Minibinder design against a Campylobacter homeodomain protein

This site asks a binder to cover a greasy helical surface while also satisfying the polar groups around it. The target is the Homeodomain phBC6A51-type domain-containing protein from Campylobacter, and the sequence used may be one domain of it. Its L10, W20, L27, I30, L31 and I35 offer hydrophobic surface, bordered by the charges of R24 and E26, the polar T16 and Q38, and a loop running from K11 to A13.

Target sequence: MTNAEIAKKLKIAEKTIYNWRKNRKELFEILELGIKIQESQKNIEYVNNTYKELINLYKKLNEKEQEYYITDIKARILKKEIDK

Starting binder sequence: SKEDKVIKQFEQKGKNLINIVKKFKKQNPSEEEKIKFLFKAISILFSYFVNALAQLQKIADDDDDDDDKVDKYIDKALEAYYKGVIKIIPILS

Predicted starting complex, target first:
């Protein structure tokens, strides 16, 4: 990530990020790791919120019903690939 | 000092978060729920840490402090962050 990207994500001055990258490598690595963790967590929340109704309905199915539904989806996707 | 207050507030927020994590564990969450909550807890602790760093840097800029004083408090914030992570992970692992 660039210093500008990190500065925007953390709301810290780019000059400060530049100084930390140069003079405090451990701190800088911790900051990059923390940003990656937060972005991963946001992606999980986005998927859950976007597909909340589908996920809730899916969870009401028993394990055999879930397996059948997943298998049906895979078959439909494969059919689309064959028909290409 | 202003800096000591920043560190103490960050440490208190970390302690409050750890207590929330302990309460979550007592609800006997599934392994999947524990992993999701671990990422959320670390993300929250990281947000507290970044806020502490920003306040320390702002105080140093406003007071025109030398690098040694700023570095001392940045190290204290980093230590508090490590302590928080080390306490949270075993609760949820």
């Amino acid at each position: 990530m660039t210093n500008a990207e990190i500065a925007k994500k953390l709301k810290i001055a780019e000059k400060t990020i530049y100084n930390w990258r140069k003079n405090r490598k451990e701190l800088f690595e911790i900051l990059e790791l923390g940003i990656k963790i937060q972005e991963s967590q946001k992606n999980i929340e986005y998927v859950n919120n976007t597909y909340k109704e589908l996920i809730n309905l899916y969870k009401k199915l028993n394990e055999k019903e879930q397996e059948y539904y997943i298998t049906d989806i895979k078959a439909r996707i494969l059919k689309k690939e064959i028909d290409k | 000092s202003k800096e000591d207050k920043v560190i103490k507030q960050f440490e208190q927020k970390g302690k409050n978060l750890i207590n929330i994590v302990k309460k979550f564990k007592k609800q006997n969450p599934s392994e999947e729920e524990k992993i999701k909550f671990l990422f959320k807890a670390i993300s929250i602790l990281f947000s507290y840490f970044v806020n502490a760093l920003a306040q320390l840097q702002k105080i140093a800029d406003d007071d025109d402090d030398d690098d040694d004083k700023v570095d001392k408090y940045i190290d204290k914030a980093l230590e508090a962050y490590y302590k928080g992570v080390i306490k949270i992970i075993p609760i949820l692992s």

The binder has 93 residues and meets the target with helices 2 and 3. All structures and outcomes here are computed predictions, not measurements. Each trial makes swaps in the binder and is compared with the reference, the best design so far, which at first is the starting design.

1. Binder I42->L, S43->K and L53->T in helix 2 accompany I74->V in helix 3. I42 rests on target I37 and S43 hydrogen-bonds with target Q38, while L53 and I74 touch target W20, and I74 also target R24. The set is predicted to impair binding severely. No reliable complex emerges; shrinking both side chains beside the tryptophan is one possible cause.

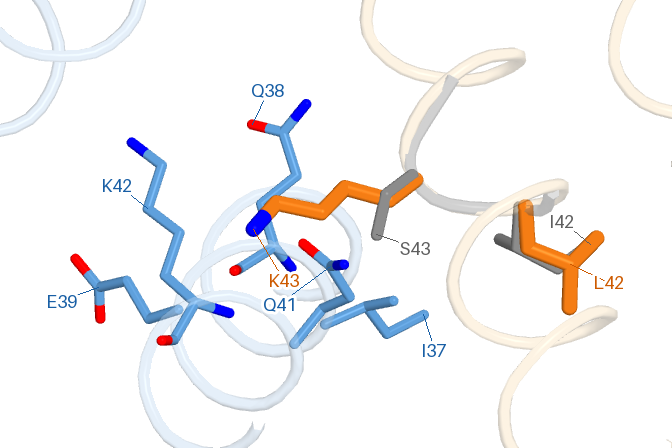
S43->K and I42->L overlaid on the reference pose near target I37, Q38 and Q41, with old side chains gray, new ones orange and target residues blue. In every panel, a dashed line is a polar contact in that particular model; the discussion ignores those that don't recur across predictions.

2. The swaps are F39->H and A54->S, both in helix 2. F39 grazes target I37, Q41 and I44, and A54 grazes target I12. Predicted binding is essentially unchanged. The pose shifts, H39 hydrogen-bonds to the backbone of target I37, and binder F49 reaches target L31, while S54 remains marginal. These edge positions seem to tolerate polar groups.

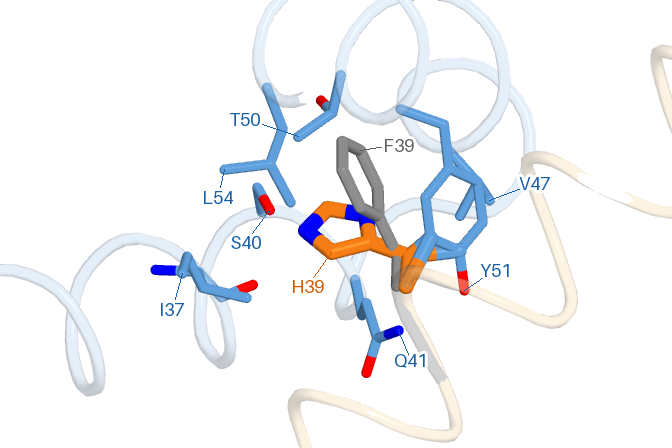
F39->H near target I37, S40 and Q41, with the old binder overlaid on the new pose.

3. F46->H and Q57->F both alter helix 2. F46 sits among target L10, L31, G34, I35 and Q38, and Q57 lies against target T16. A large loss of binding is predicted, and the complex cannot be modelled with confidence. A polar imidazole probably suits this greasy hollow poorly, though the added bulk at 57 may also contribute.

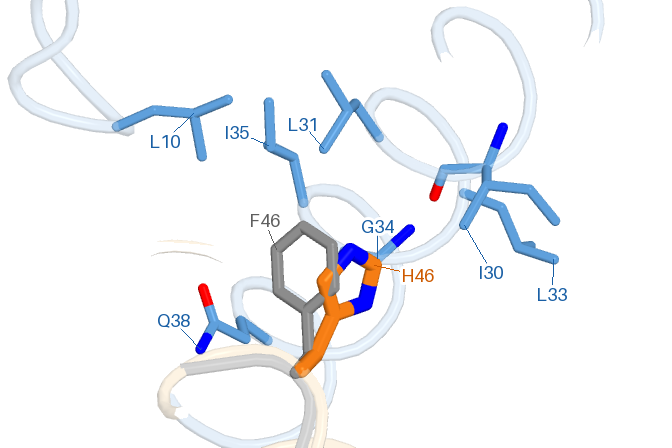
F46->H overlaid on the reference pose among target L10, L31, G34, I35 and Q38.

4. Helix 2 receives K36->F, F46->L, F49->Y and L53->V. K36 only brushes target N48, F46 occupies its hollow, F49 touches target L27, and L53 touches target W20. Together they are predicted to impair binding greatly, leaving no dependable pose. Smaller residues at 46 and 53 and a hydroxyl at 49 could each disturb the hydrophobic fit.

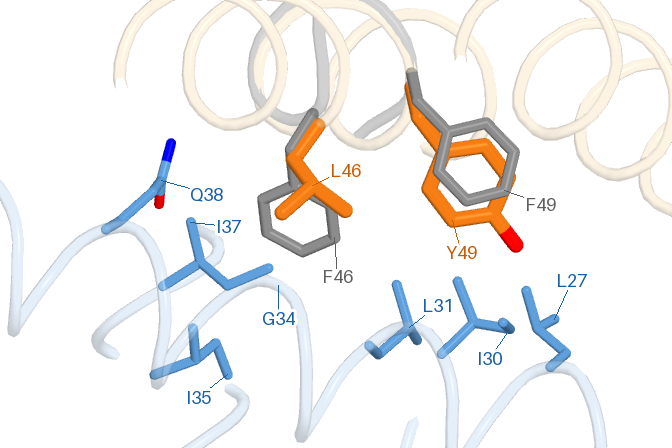
F46->L and F49->Y overlaid on the reference pose near target L27, L31 and G34.

5. This trial combines I42->W, S43->G, F46->D and Q57->M, replacing residues that contact target I37, Q38, the hollow around L31, and T16, respectively. Predicted binding falls sharply, and the binder finds no clear placement. Burying a carboxylate among hydrocarbons is a likely cost, and glycine may loosen the helix.

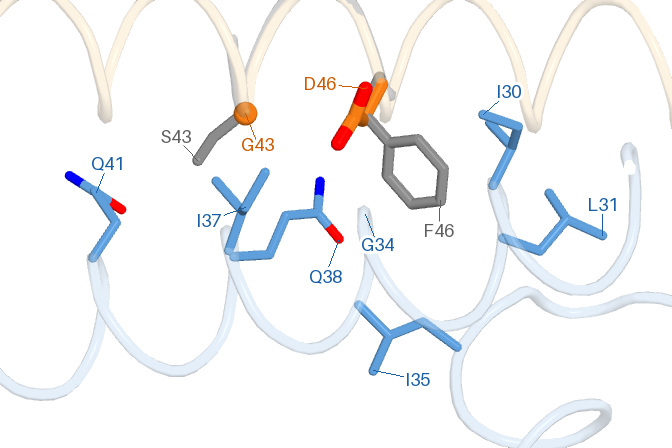
F46->D and S43->G overlaid on the reference pose near target L31, I35 and Q38.

6. D61->G in helix 2 is paired with Y82->K in helix 3. D61 has no lasting target contact, whereas Y82 hydrogen-bonds to target E26 and leans on target I30. The pair is predicted to improve binding and becomes the reference. K82 forms a salt bridge with target E26 and still touches I30. Binder F49 gains target L31, Q57 gains target W20, and D71 adds a backbone hydrogen bond with target R24. Charge pairing is a plausible explanation, but G61, though still out of contact, may act indirectly.

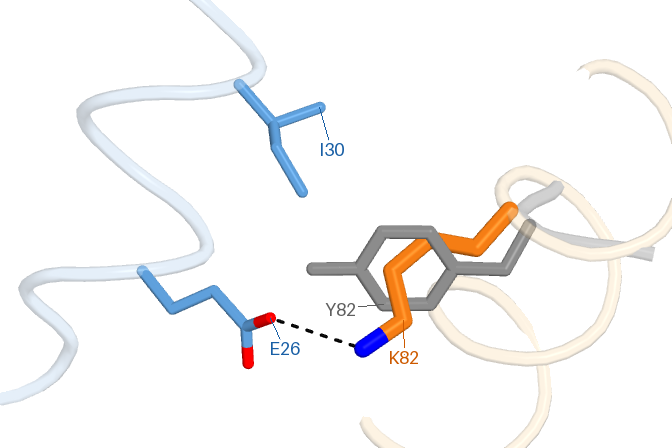
Y82->K beside target E26 and I30.

7. F49->D and L53->M change neighbouring turns of helix 2, where F49 covers target L27 and L31 and L53 meets target W20. The swaps are predicted to impair binding heavily, with no trustworthy pose. Methionine stays hydrophobic, so the charge placed against two leucines is the likelier culprit.

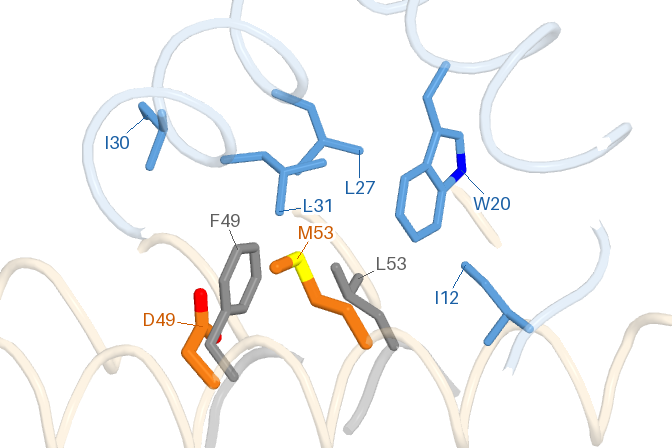
L53->M and F49->D near target W20, L27 and L31.

8. F46->S and Q57->L in helix 2 join I74->N and L78->Y in helix 3. F46 fills the hollow, Q57 touches target T16 and W20, I74 touches target W20 and R24, and L78 lies on target L27 and I30. The prediction is much weaker binding and an uncertain complex. Serine and asparagine remove hydrophobic cover from both helices, which may explain it.

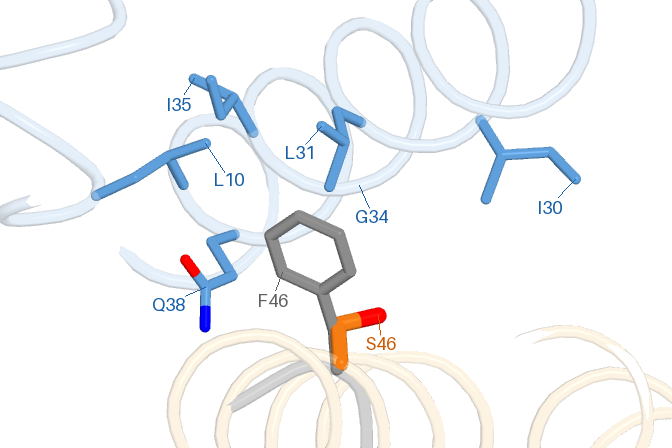
F46->S overlaid on the reference pose among target L10, L31, G34 and I35.

9. The swaps are V50->T and Q57->G. V50 contacts target L10, and Q57 contacts target T16 and W20. This variant is predicted to impair binding, so the reference stays. T50 still reaches target L10, but G57 makes no stable contact, and binder I42 leaves target I37. Losing the side chain at 57 probably matters, although the new hydroxyl beside a leucine may too.

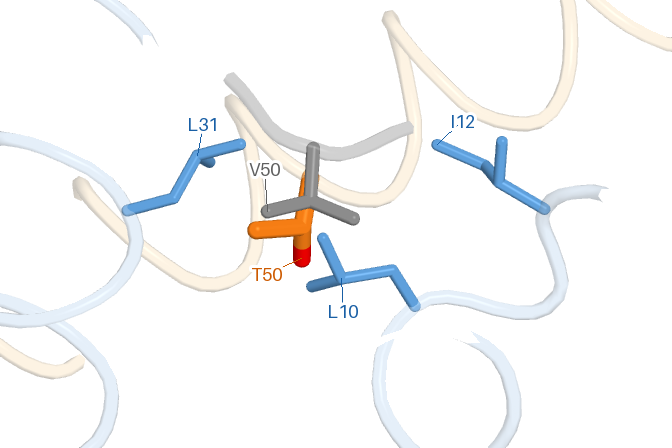
V50->T near target L10, I12 and L31.

10. F39->M comes with Q57->Y. F39 skims target I37 and Q41, while Q57 rests on target T16 and W20. Binding is predicted to weaken. Yet M39 settles against target I37, and Y57 keeps both neighbours and adds a hydrogen bond to target W20. The contacts do not explain the loss.

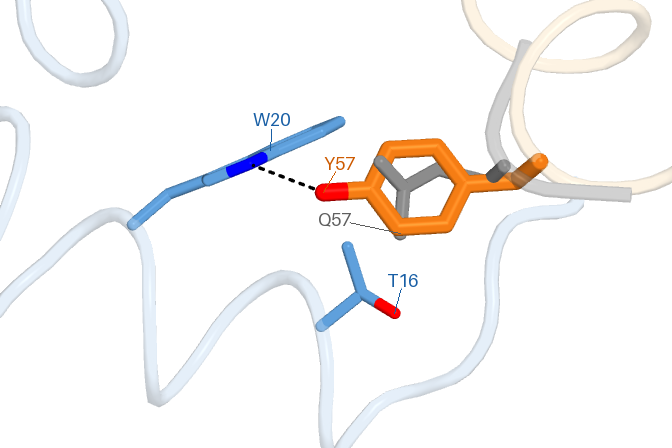
Q57->Y beside target T16 and W20.

11. S43->G and L53->K are made along with D75->E and L78->V. S43 hydrogen-bonds with target Q38, L53 touches target W20, D75 forms a salt bridge with target R24, and L78 covers target L27 and I30. The combination is predicted to impair binding drastically and yields no credible pose. Glutamate preserves the charge at 75, so suspicion falls more on the other swaps, especially a lysine within the hydrophobic patch.

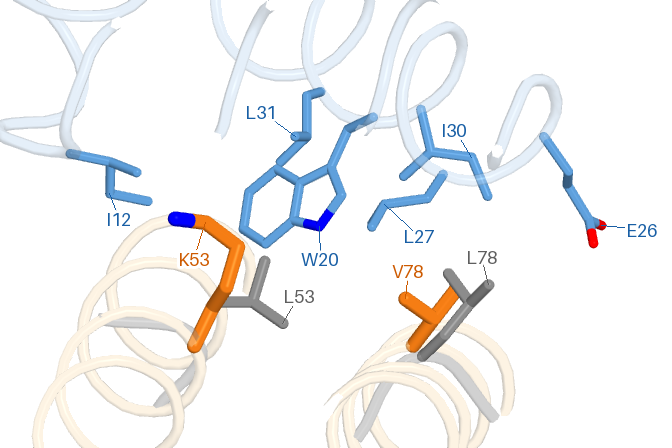
L53->K and L78->V overlaid on the reference pose near target W20, L27, I30 and L31.

12. F49->A and L78->Y approach target L27 from different helices; F49 also touches target L31, and L78 target I30. Predicted binding drops steeply, and the binder's position is unresolved. Alanine likely leaves a gap that a larger, more polar residue on the other helix cannot fill.

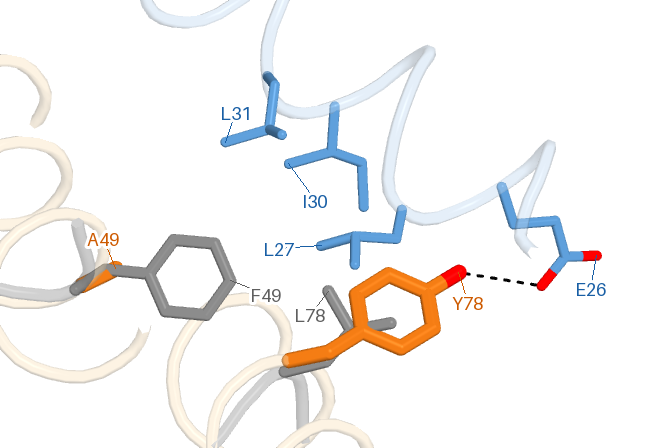
L78->Y and F49->A near target E26, L27, I30 and L31.

13. K36->L accompanies F46->L. K36 is barely in reach of target N48, and F46 spans target L10, L31, G34, I35 and Q38. The pair is predicted to impair binding. L46 retains only target G34 and Q38. Binder L36 and F39 now touch target I44, K40 touches target Q41, and V50 touches target I12, without making up the loss. Leucine appears too small for the hollow, even though it is hydrophobic.

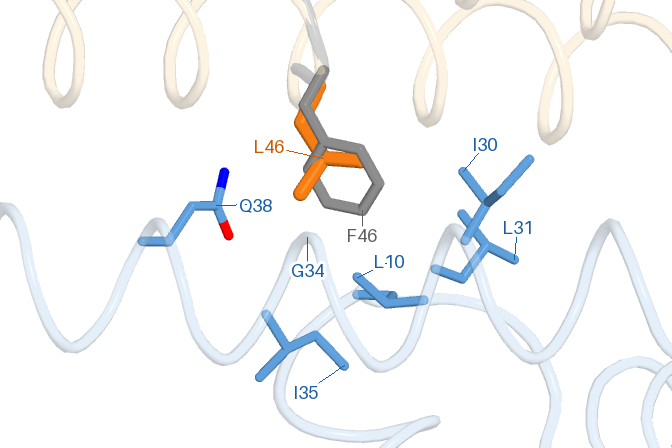
F46->L among target L10, L31, G34, I35 and Q38.

14. V50->A, A54->S and Q57->D in helix 2 are combined with Y81->F in helix 3. V50 touches target L10, A54 grazes target I12, Q57 lies on target T16 and W20, and Y81 on target I30. These swaps are predicted to improve binding, and all are carried into the new reference. S54 hydrogen-bonds to the backbone of target K11. D57 lies against target I12 and T16, hydrogen-bonding to T16 and to the backbone of target A13. A50 hardly reaches target L10, F81 stays on target I30, and binder L53 gains target L31. Binder I42 loses target I37, and S43 and S47 each give up a hydrogen bond with target Q38. Short polar side chains seem to suit the loop's exposed backbone, perhaps helped by the room alanine leaves, but no swap is isolated.

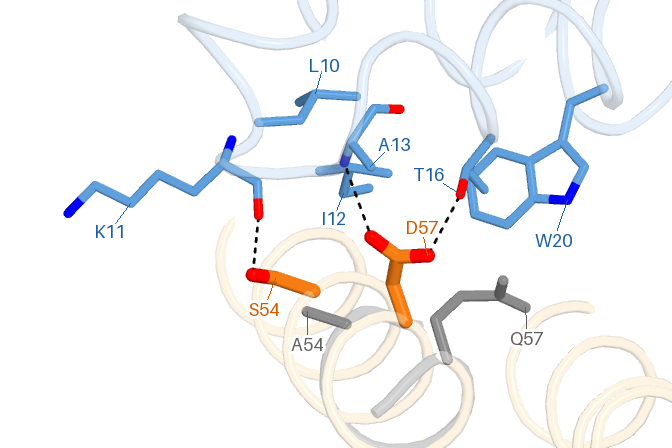
Q57->D and A54->S beside target K11, I12, A13 and T16.

15. D63->K in a binder loop and I86->A in helix 3 replace residues with no persistent target contact. Predicted binding holds about level, and the reference is kept. Neither new residue engages the target, which fits the outcome, though binder K82 regains contact with target I30.

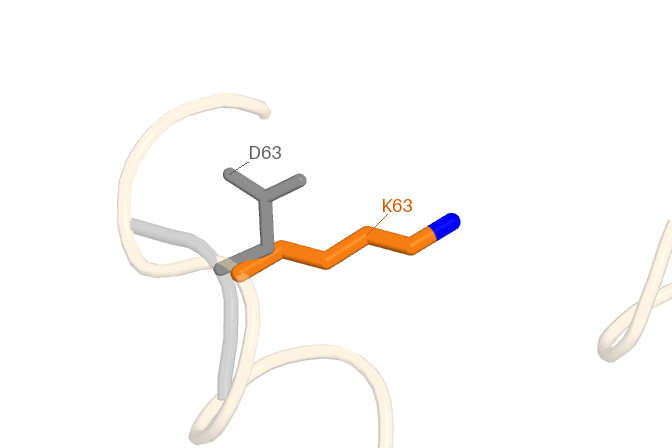
D63->K, with no target residue close enough to be drawn.

16. The swaps are F46->L, L53->N, I74->G and F81->L. F46 fills the hollow, L53 touches target W20 and L31, I74 touches target W20 and R24, and F81 covers target I30. They are predicted to impair binding severely, and no convincing complex forms. Each reduces hydrophobic surface, so the damage may be cumulative.

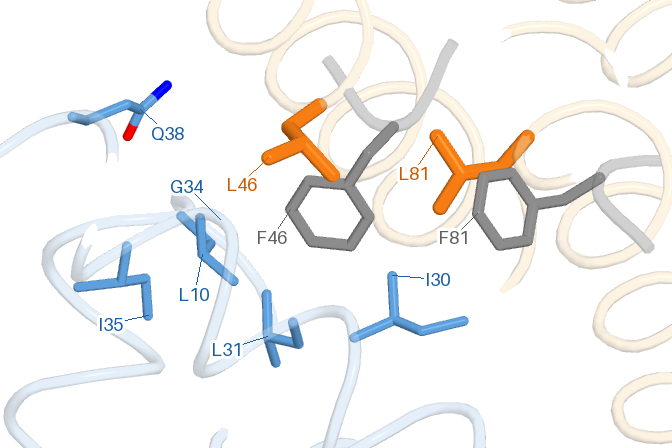
F46->L and F81->L overlaid on the reference pose near target I30, L31 and I35.

17. F39->H is paired with E79->A in helix 3. F39 brushes target I37 and Q41, and E79 has no regular target partner. No appreciable change in binding is predicted, so neither is kept. H39 lies against target I37 and hydrogen-bonds to target S40 and Q41, binder K40 gains target Q41, and A79 stays out of contact. Such exposed hydrogen bonds may do little more than replace those made with water.

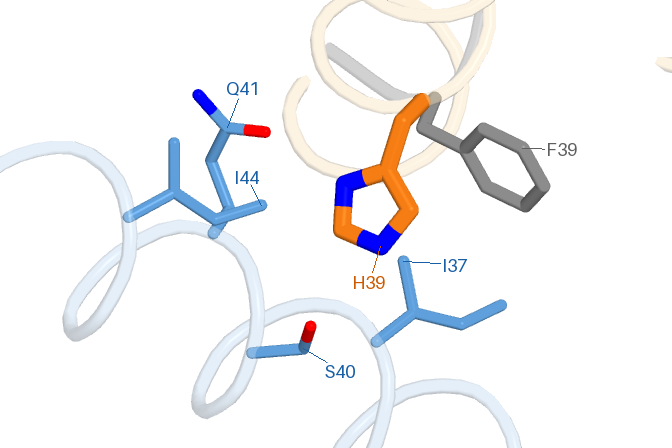
F39->H near target I37, S40 and Q41.

18. F39->H now comes with K69->E in helix 3. F39 again skims target I37 and Q41, while K69 makes no steady contact. Binding is predicted to stay much the same, and the reference stands. H39 touches target I37 and S40 and hydrogen-bonds to target Q41. Binder K40 reaches target Q41, I42 regains target I37, and E69 finds no partner. Extra contact at this edge again seems to count for little.

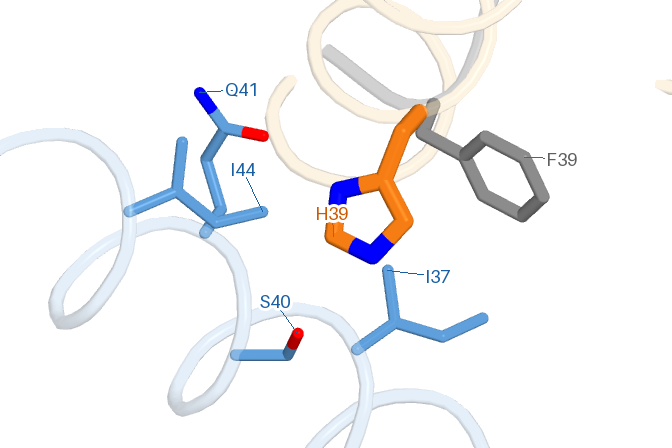
F39->H beside target I37, S40, Q41 and I44.

The best design comes from trial 14 and carries V50->A, A54->S, Q57->D, D61->G, Y81->F and Y82->K. Its interface is modelled with confidence, and it is predicted to bind far better than the start.

Final binder sequence: SKEDKVIKQFEQKGKNLINIVKKFKKQNPSEEEKIKFLFKAISILFSYFANALSQLDKIAGDDDDDDDKVDKYIDKALEAFKKGVIKIIPILS

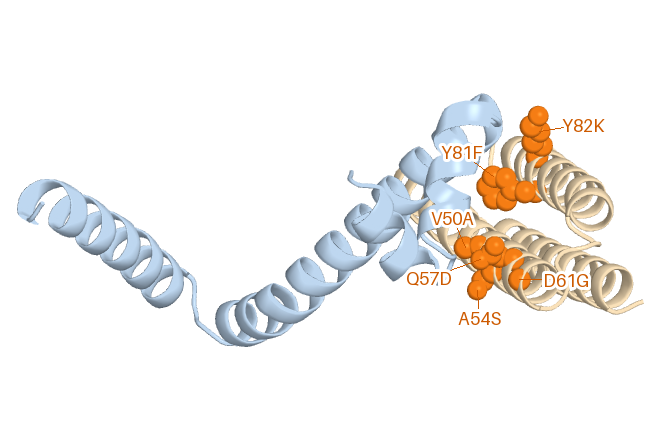
The final complex, with the target pale blue, the binder pale orange and side chains that differ from the start as orange spheres.

The predictions favor a well-filled hydrophobic centre. Binder position 46 suits a phenylalanine, which spans target L10, L31, G34, I35 and Q38. Around it, binder F49, L53, I74, L78 and F81 cover target W20, L27, I30 and L31. Every variant that changes 46, 49, 53, 74 or 78 fares worse, although always with other swaps present, so the individual contributions are inferred.

At the rim, the predictions favor matched polar groups: binder S54 and D57 for the target's K11 to A13 loop and T16, with a small residue accepted at binder 50; acidic D71 and D75 for target R24; and basic K82 for target E26. They argue against shrinking the central side chains or making them polar or charged, and variants with glycine or a bulky residue at 57 also fare poorly. Added contacts from binder 39, and the distant swaps at 63, 69, 79 and 86, bring no clear predicted gain.